# Nanobody swaps against a Pirellulaceae BON domain-containing protein

The surface covered by this nanobody lies on a BON domain-containing protein from Pirellulaceae. It consists mostly of a helix bearing charged and hydrophobic side chains, together with a nearby loop, a short helical turn and a strand.

Target sequence: MTTIEIQNRDQRLRDKIDGVLRFDNQLAPYADQLNVTIESSRIVVDGNLPTPSLVDELIPAIRRAGVLSQVCNNVAVAQ

Starting nanobody: AVQLQASGGGFVQPGGSLRLSCAASGFTFSSYNMGWFRQAPGKEREFVSAISKLGIFAYYADSVKGRFTISRDNSKNTVYLQMNSLRAEDTATYYCAALRSSNRAGTDPDNYDYWGQGTQVTVSS

The two are predicted to dock like this:
């Protein structure tokens, strides 16, 4: 893949993940506390969520949108 | 001057279809998520559907899922709402809106930056 092709693929994936986080009923209120990056087609999510159950909802929400990319969940629980 | 010009509303029988269009100008359209909201008399404005900046991801309120389809054409600066299997409860003024921030809830109308004037959809039995 060329550099431009990689950037375009990553933009499309980022667009999808941002949409997931903005519209998920449980996660959307906290979307501004999350940072998403794409590393070689791997999704890396950083940030904070207030409960362990919310952190646990990240990957299922991404999967419900049909995203099969590897997800690195670096989100911490912050009281 | 930012403008969102909604069109395509009208009168339709239950079970019918309408296609709404919203033409945008005065801002970089491809940098905004686009949403459709509706408001019936005496009710609060409610979320209908939204689409991501590149059109890759679309969301629908449960009440319209399976019947309505949102799409966008960034080369024409236009967002669309195809409404099929229309029901009386779909009667409302439909508004398009633009949201730049990717970190704000897209179902909350208070987060949207720009609003169209609306187009009336009336579904009568």
């Amino acid at each position: 893949m060329t550099t431009i092709e990689i950037q375009n693929r990553d933009q499309r994936l980022r667009d999808k993940i941002d949409g997931v986080l903005r519209f998920d009923n449980q996660l959307a209120p906290y979307a501004d506390q999350l940072n998403v990056t794409i590393e070689s087609s791997r999704i890396v999510v950083d940030g904070n969520l207030p409960t362990p159950s919310l952190v646990d909802e990240l990957i299922p929400a991404i999967r419900r949108a049909g995203v099969l990319s590897q997800v690195c969940n670096n989100v911490a629980v912050a009281q | 001057a930012v403008q969102l010009q909604a069109s395509g509303g009208g009168f339709v029988q239950p079970g019918g279809s309408l296609r709404l269009s919203c033409a945008a100008s005065g801002f970089t359209f491809s940098s905004y998520n686009m949403g459709w909201f509706r408001q019936a008399p005496g009710k609060e404005r409610e979320f209908v559907s939204a689409i991501s900046k590149l059109g890759i991801f679309a969301y629908y309120a449960d009440s319209v899922k399976g019947r309505f389809t949102i799409s966008r054409d960034n080369s024409k600066n236009t967002v669309y709402l195809q409404m099929n299997s229309l029901r009386a409860e779909d009667t409302a003024t439909y508004y398009c809106a633009a949201l730049r921030s990717s970190n704000r809830a897209g179902t909350d109308p208070d987060n949207y930056d720009y609003w169209g004037q609306g187009t009336q959809v009336t579904v009568s039995s």

All structures and changes in binding described here were computed, and none was checked by experiment. Residues are numbered sequentially along each chain, without an antibody numbering scheme. Each trial was made from, and compared with, the best design so far.

## Trial 1: Y59->L

Leucine replaced Y59 in the binder's CDR2. The tyrosine's contacts were unknown, because the starting design could not be placed reliably on the target. Predicted binding was reduced, and Y59 stayed. The variant's placement was also uncertain, so contacts offered no explanation.

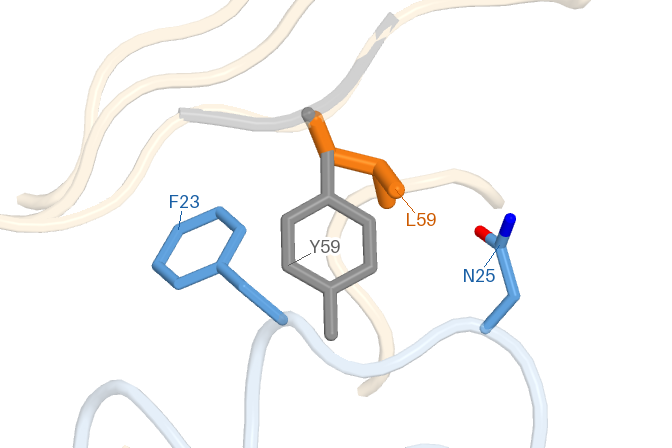
Y59->L near target F23 and N25, with the old binder laid onto the new pose, the old side chain gray, the new one orange and target residues blue. Throughout, dashed lines are the polar contacts of just the one model drawn; the text follows the consensus of the predictions, so the two can differ.

## Trial 2: I56->S

The binder's I56, also in CDR2 and without known contacts, became a small, polar serine. This variant was predicted to bind far more tightly and became the best design so far. It had a defined pose, in which S56 lay against target D15 and K16 and hydrogen-bonded to D15 and the R12 backbone. Serine probably fitted against the helix more easily than isoleucine.

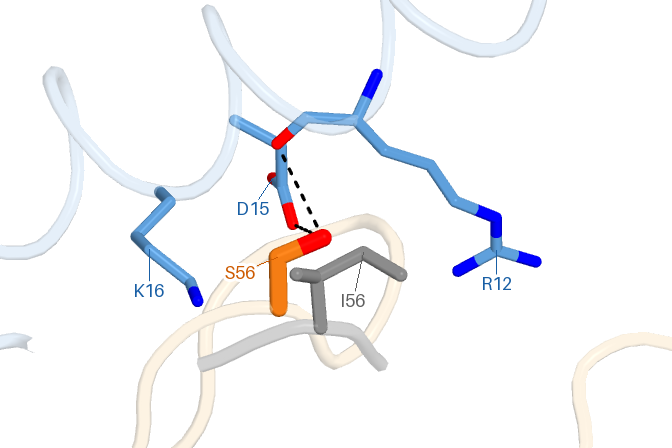
I56->S beside target R12, D15 and K16.

## Trial 3: S56->D

Aspartate replaced the binder's S56, whose hydroxyl had bonded to target D15 and the R12 backbone. The swap was expected to reduce affinity sharply and was dropped. No reliable pose remained, plausibly because target D15 repelled the added negative charge.

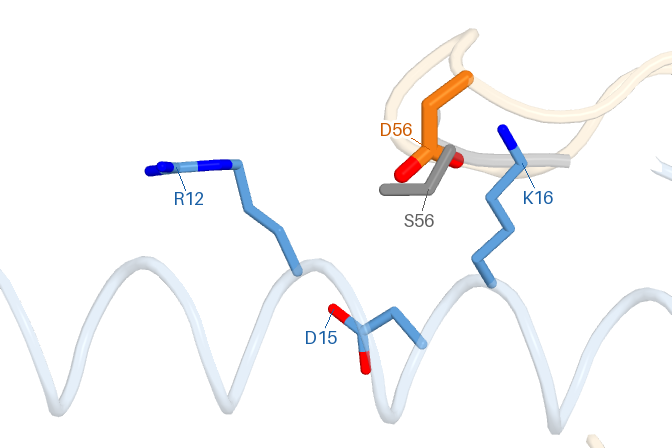
S56->D with target R12, D15 and K16.

## Trial 4: F57->R

Arginine took the place of F57 in CDR2, whose ring had rested on target K16, G19, V20, F23 and A65. Predicted binding was greatly reduced, so F57 was kept. The variant could not be placed with confidence, and a flexible, charged side chain probably suited this largely nonpolar patch poorly.

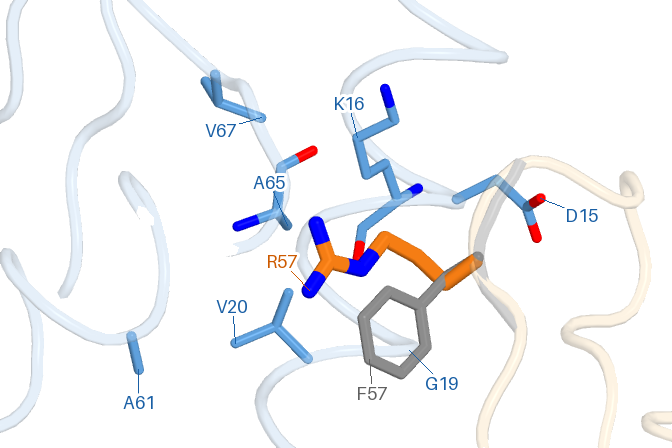
F57->R laid onto the earlier pose, near target K16, G19, V20 and A65.

## Trial 5: L54->A

The binder's L54 in CDR2 was shortened to alanine. It had touched target Q11 and D15, with its backbone bonding to R12 and D15. The swap was predicted to be very harmful and was discarded. The pose became uncertain, suggesting that leucine's bulk helped seat the loop on the helix.

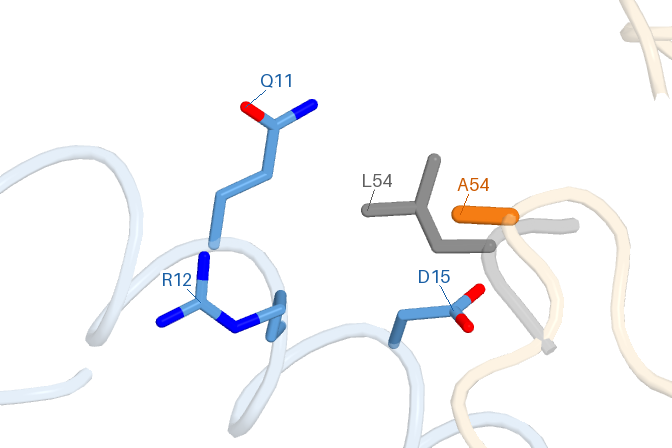
L54->A beside target Q11, R12 and D15.

## Trial 6: N103->R

In the binder's CDR3, N103 had leaned against target D32 and was changed to arginine. Predicted binding improved, and the swap was carried forward. R103 still touched target D32, while binder S102 gained contact with target D18. A positive charge may have suited these acidic neighbours, although this model showed no salt bridge from R103.

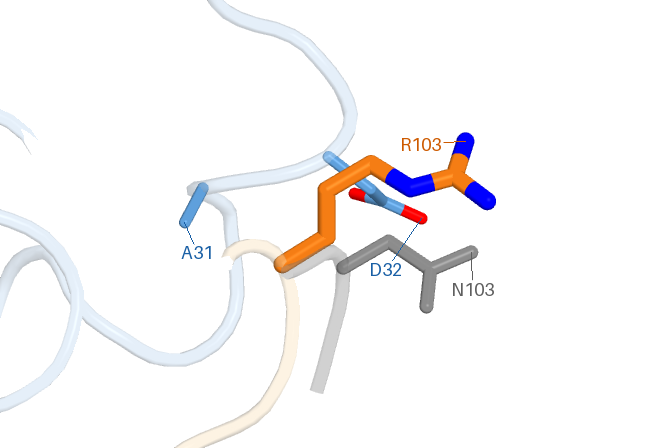
N103->R next to target A31 and D32.

## Trial 7: A50->Y and G106->I

Two small binder residues grew, A50 in CDR2 to tyrosine and G106 in CDR3 to isoleucine. A50 had touched target F23, and G106 had shared a backbone-to-backbone hydrogen bond with target R22. The pair was predicted to impair binding severely, and neither was kept. No dependable pose emerged. Either larger side chain could have crowded the interface.

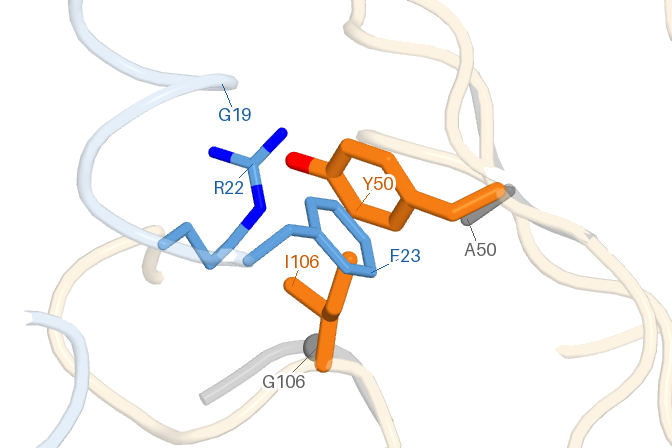
A50->Y and G106->I laid onto the earlier pose, with target G19, R22 and F23.

## Trial 8: S102->N and R103->H

In CDR3, S102, which touched target D18, became asparagine, and R103, which touched target D32, became histidine. Predicted binding was essentially unchanged, so the best design so far stood. N102 hydrogen-bonded to target D18 and R22, and H103 to the backbone of target A31, D32 and L34. The new bonds may only have offset the lost charge or the cost of displacing water.

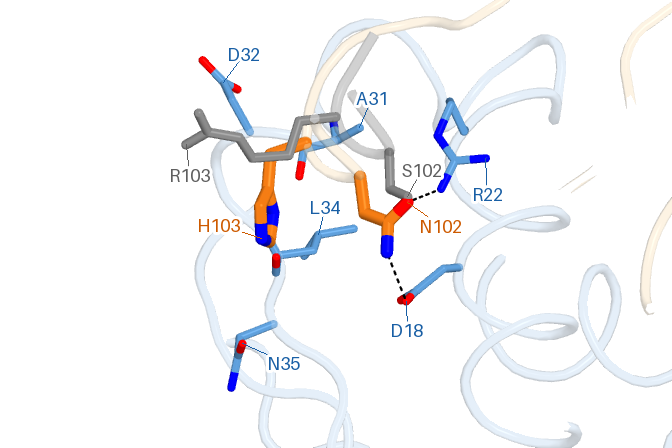
S102->N and R103->H among target D18, R22, A31, D32 and L34.

## Trial 9: S56->E and T107->S

Glutamate replaced binder S56, which sat against target R12, D15 and K16, and serine replaced T107 in CDR3, which touched target F23. The variant was predicted to bind far more weakly and was set aside. Its placement was unresolved. Repulsion from target D15 would agree with the aspartate result, but T107->S may also have contributed.

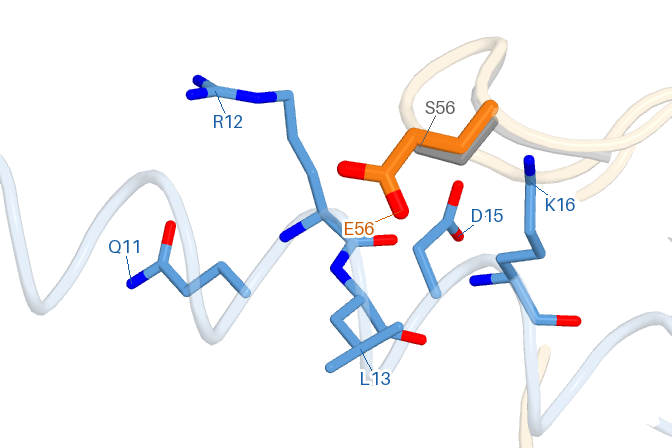
S56->E laid onto the earlier pose, near target R12, D15 and K16.

## Trial 10: N33->T and L54->N

N33 in CDR1, a hydrogen-bond partner of target R22, became threonine, while binder L54, lying along target Q11, R12 and D15, became asparagine. Predicted binding fell steeply, and both swaps were dropped. The model gave no trustworthy pose. Losing the bond to R22, leucine's nonpolar contact or both could have been responsible.

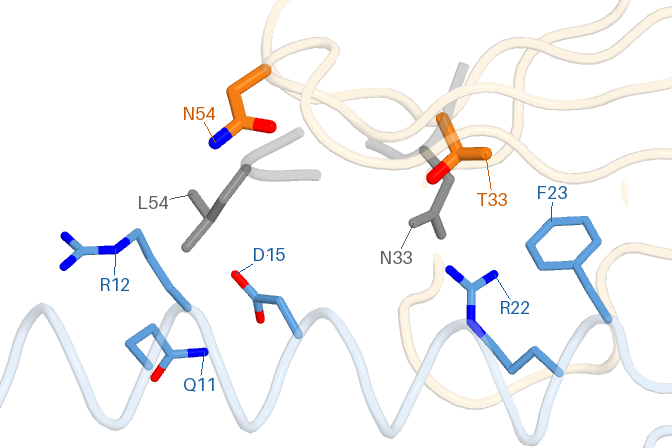
N33->T and L54->N with target Q11, R12, D15, R22 and F23.

## Trial 11: S56->M and T107->I

Binder S56, hydrogen-bonded to target R12 and D15, became methionine, and binder T107, against target F23, became isoleucine. Together the swaps were expected to enhance affinity greatly, and both entered the best design so far.

M56 lacked serine's side-chain bonds but still lay along target R12, D15 and K16 and kept its backbone bond to D15. I107 only grazed target F23. Elsewhere, binder R103 gained a backbone bond with target D32, and binder A105 reached target A28. Closer seating of CDR3 may have helped, but neither swap could be credited alone.

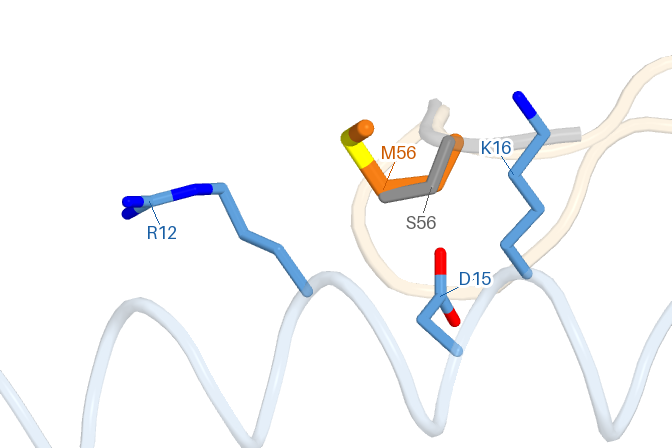
S56->M against target R12, D15 and K16.

## Trial 12: F57->I

The binder's F57, covering target K16, G19, V20 and F23, was changed to isoleucine. This was predicted to impair binding heavily, and F57 stayed. I57 touched target K16, G19 and A65 but missed V20 and F23, and the binder's framework residue F47 also lost F23. Despite new contacts elsewhere, hydrophobicity alone apparently could not replace the broad, flat ring.

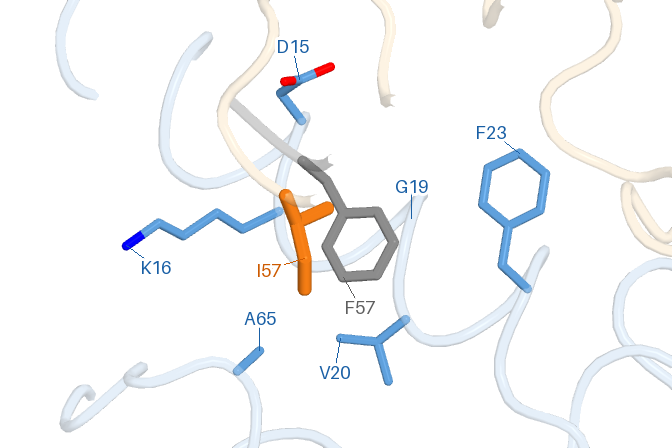
F57->I near target K16, G19, V20, F23 and A65.

## Trial 13: M56->T

Threonine replaced binder M56, which lay along target R12, D15 and K16. The swap was predicted to be harmless but brought no clear gain, so M56 remained. T56 kept those neighbours and added hydrogen bonds to target D15 and the K16 backbone, while binder G55 lost its bond to D15. Polar bonding and methionine's longer reach seemed roughly interchangeable here.

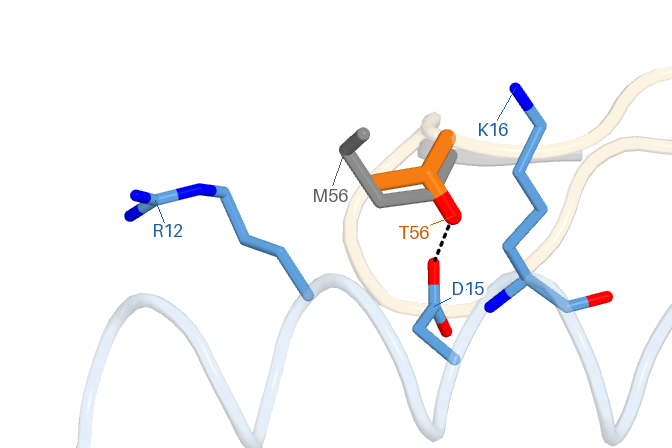
M56->T beside target R12, D15 and K16.

## Trial 14: M56->G and F57->Y

Binder M56 became glycine and F57 became tyrosine, altering a pair that had covered the target helix from R12 to F23. Predicted binding was much reduced, and neither swap was retained. G56 kept only its backbone bond to target D15. Y57 lost target K16 and gained A65, while binder N33 lost target R22 and binder F47 lost target F23. Removing a side chain or adding a hydroxyl may have shifted the whole interface.

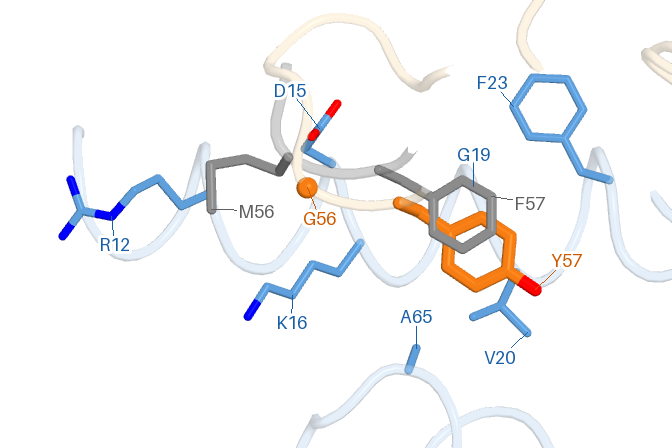
M56->G and F57->Y with target R12, D15, K16, G19, V20, F23 and A65.

## Trial 15: S52->H and S101->Q

S52 in CDR2, hydrogen-bonded to target D15, became histidine, and S101 in CDR3, which just brushed target R22, became glutamine. The variant was predicted to bind much more weakly and was dropped. H52 still bonded to D15, and binder F57 and Y59 gained contacts, but binder K53 and N33 lost their bonds to target D15 and R22, respectively. Histidine's bulk may have displaced the loop, though its effect was not isolated.

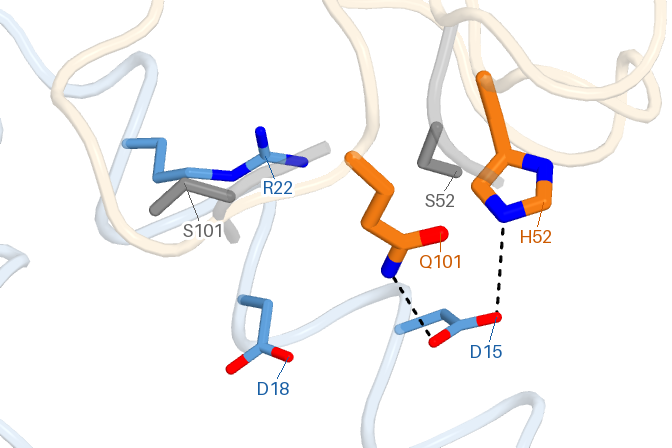
S52->H and S101->Q near target D15, D18 and R22.

## Trial 16: R103->W

Tryptophan replaced binder R103. In the best design so far, this arginine formed a salt bridge with target D18 despite the nearby positive R14, touched A31 and D32, and bonded to the backbone of D32 and L34. The swap was expected to reduce affinity substantially, so R103 stayed. W103 touched only target D32, and binder S102 and A105 lost target D18 and A28, respectively. The bulky ring probably could not reproduce arginine's polar contacts.

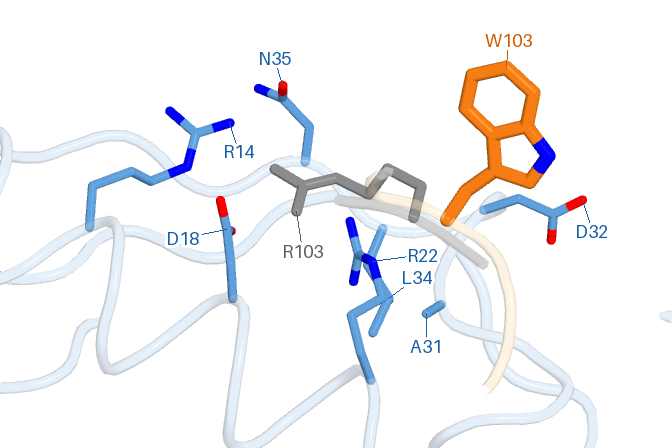
R103->W among target R14, D18, A31, D32 and L34.

## Trial 17: G106->Q

Binder G106, whose backbone bonded to that of target R22, became glutamine. The swap was predicted to be highly harmful and was not kept. The binder could no longer be placed reliably. Together with the earlier variant carrying isoleucine here, this suggested that the loop needed glycine's small size or backbone freedom.

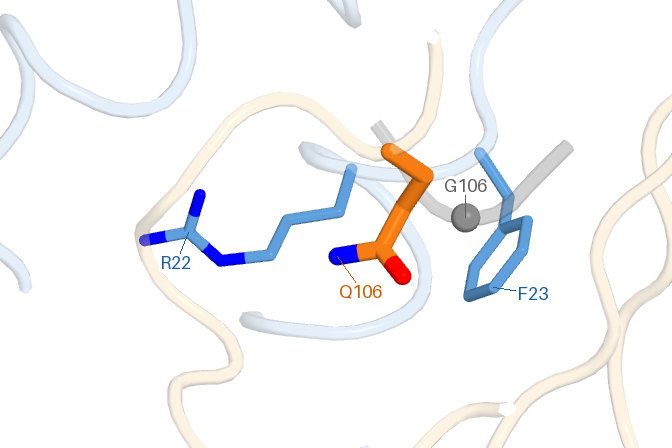
G106->Q beside target R22 and F23.

## The resulting design: I56->M, N103->R and T107->I

The best design overall came from trial 11. It was predicted to bind far more tightly than the start, and its interface was modelled with confidence.

Final nanobody: AVQLQASGGGFVQPGGSLRLSCAASGFTFSSYNMGWFRQAPGKEREFVSAISKLGMFAYYADSVKGRFTISRDNSKNTVYLQMNSLRAEDTATYYCAALRSSRRAGIDPDNYDYWGQGTQVTVSS

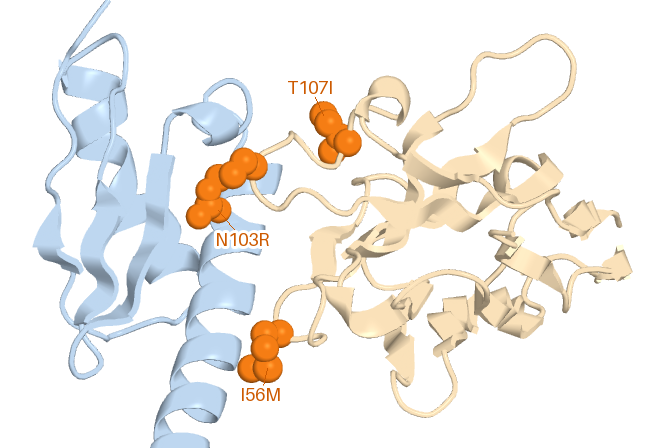
The whole final complex, with the target pale blue, the binder pale orange and the side chains that differ from the start as orange spheres.

## What this target wants from a binder

The predictions favored a CDR2 wrapped around target D15, bonding to it through binder S52 and the backbone of residues 53 to 56, with leucine at 54 lying along the helix. Position 56 accepted methionine or threonine about equally, and serine far more readily than isoleucine. Binder position 57 did best with a phenylalanine ring over target G19, V20 and F23, while binder F47, A50 and Y59 also surrounded F23.

Target R22 was held by the binder's N33 side chain and G106 backbone. Near target D18 and D32, the predictions favored arginine at binder position 103, with histidine comparable when paired with N102.

In the binder, they argued against acidic residues at 56, alanine at 54, arginine or isoleucine at 57, tryptophan at 103 and bulky replacements for G106. Enlarging A50 or S52 also looked risky, though only paired swaps tested this, and leucine at 59 fared worse in the starting design. Extra hydrogen bonds did not by themselves ensure tighter predicted binding.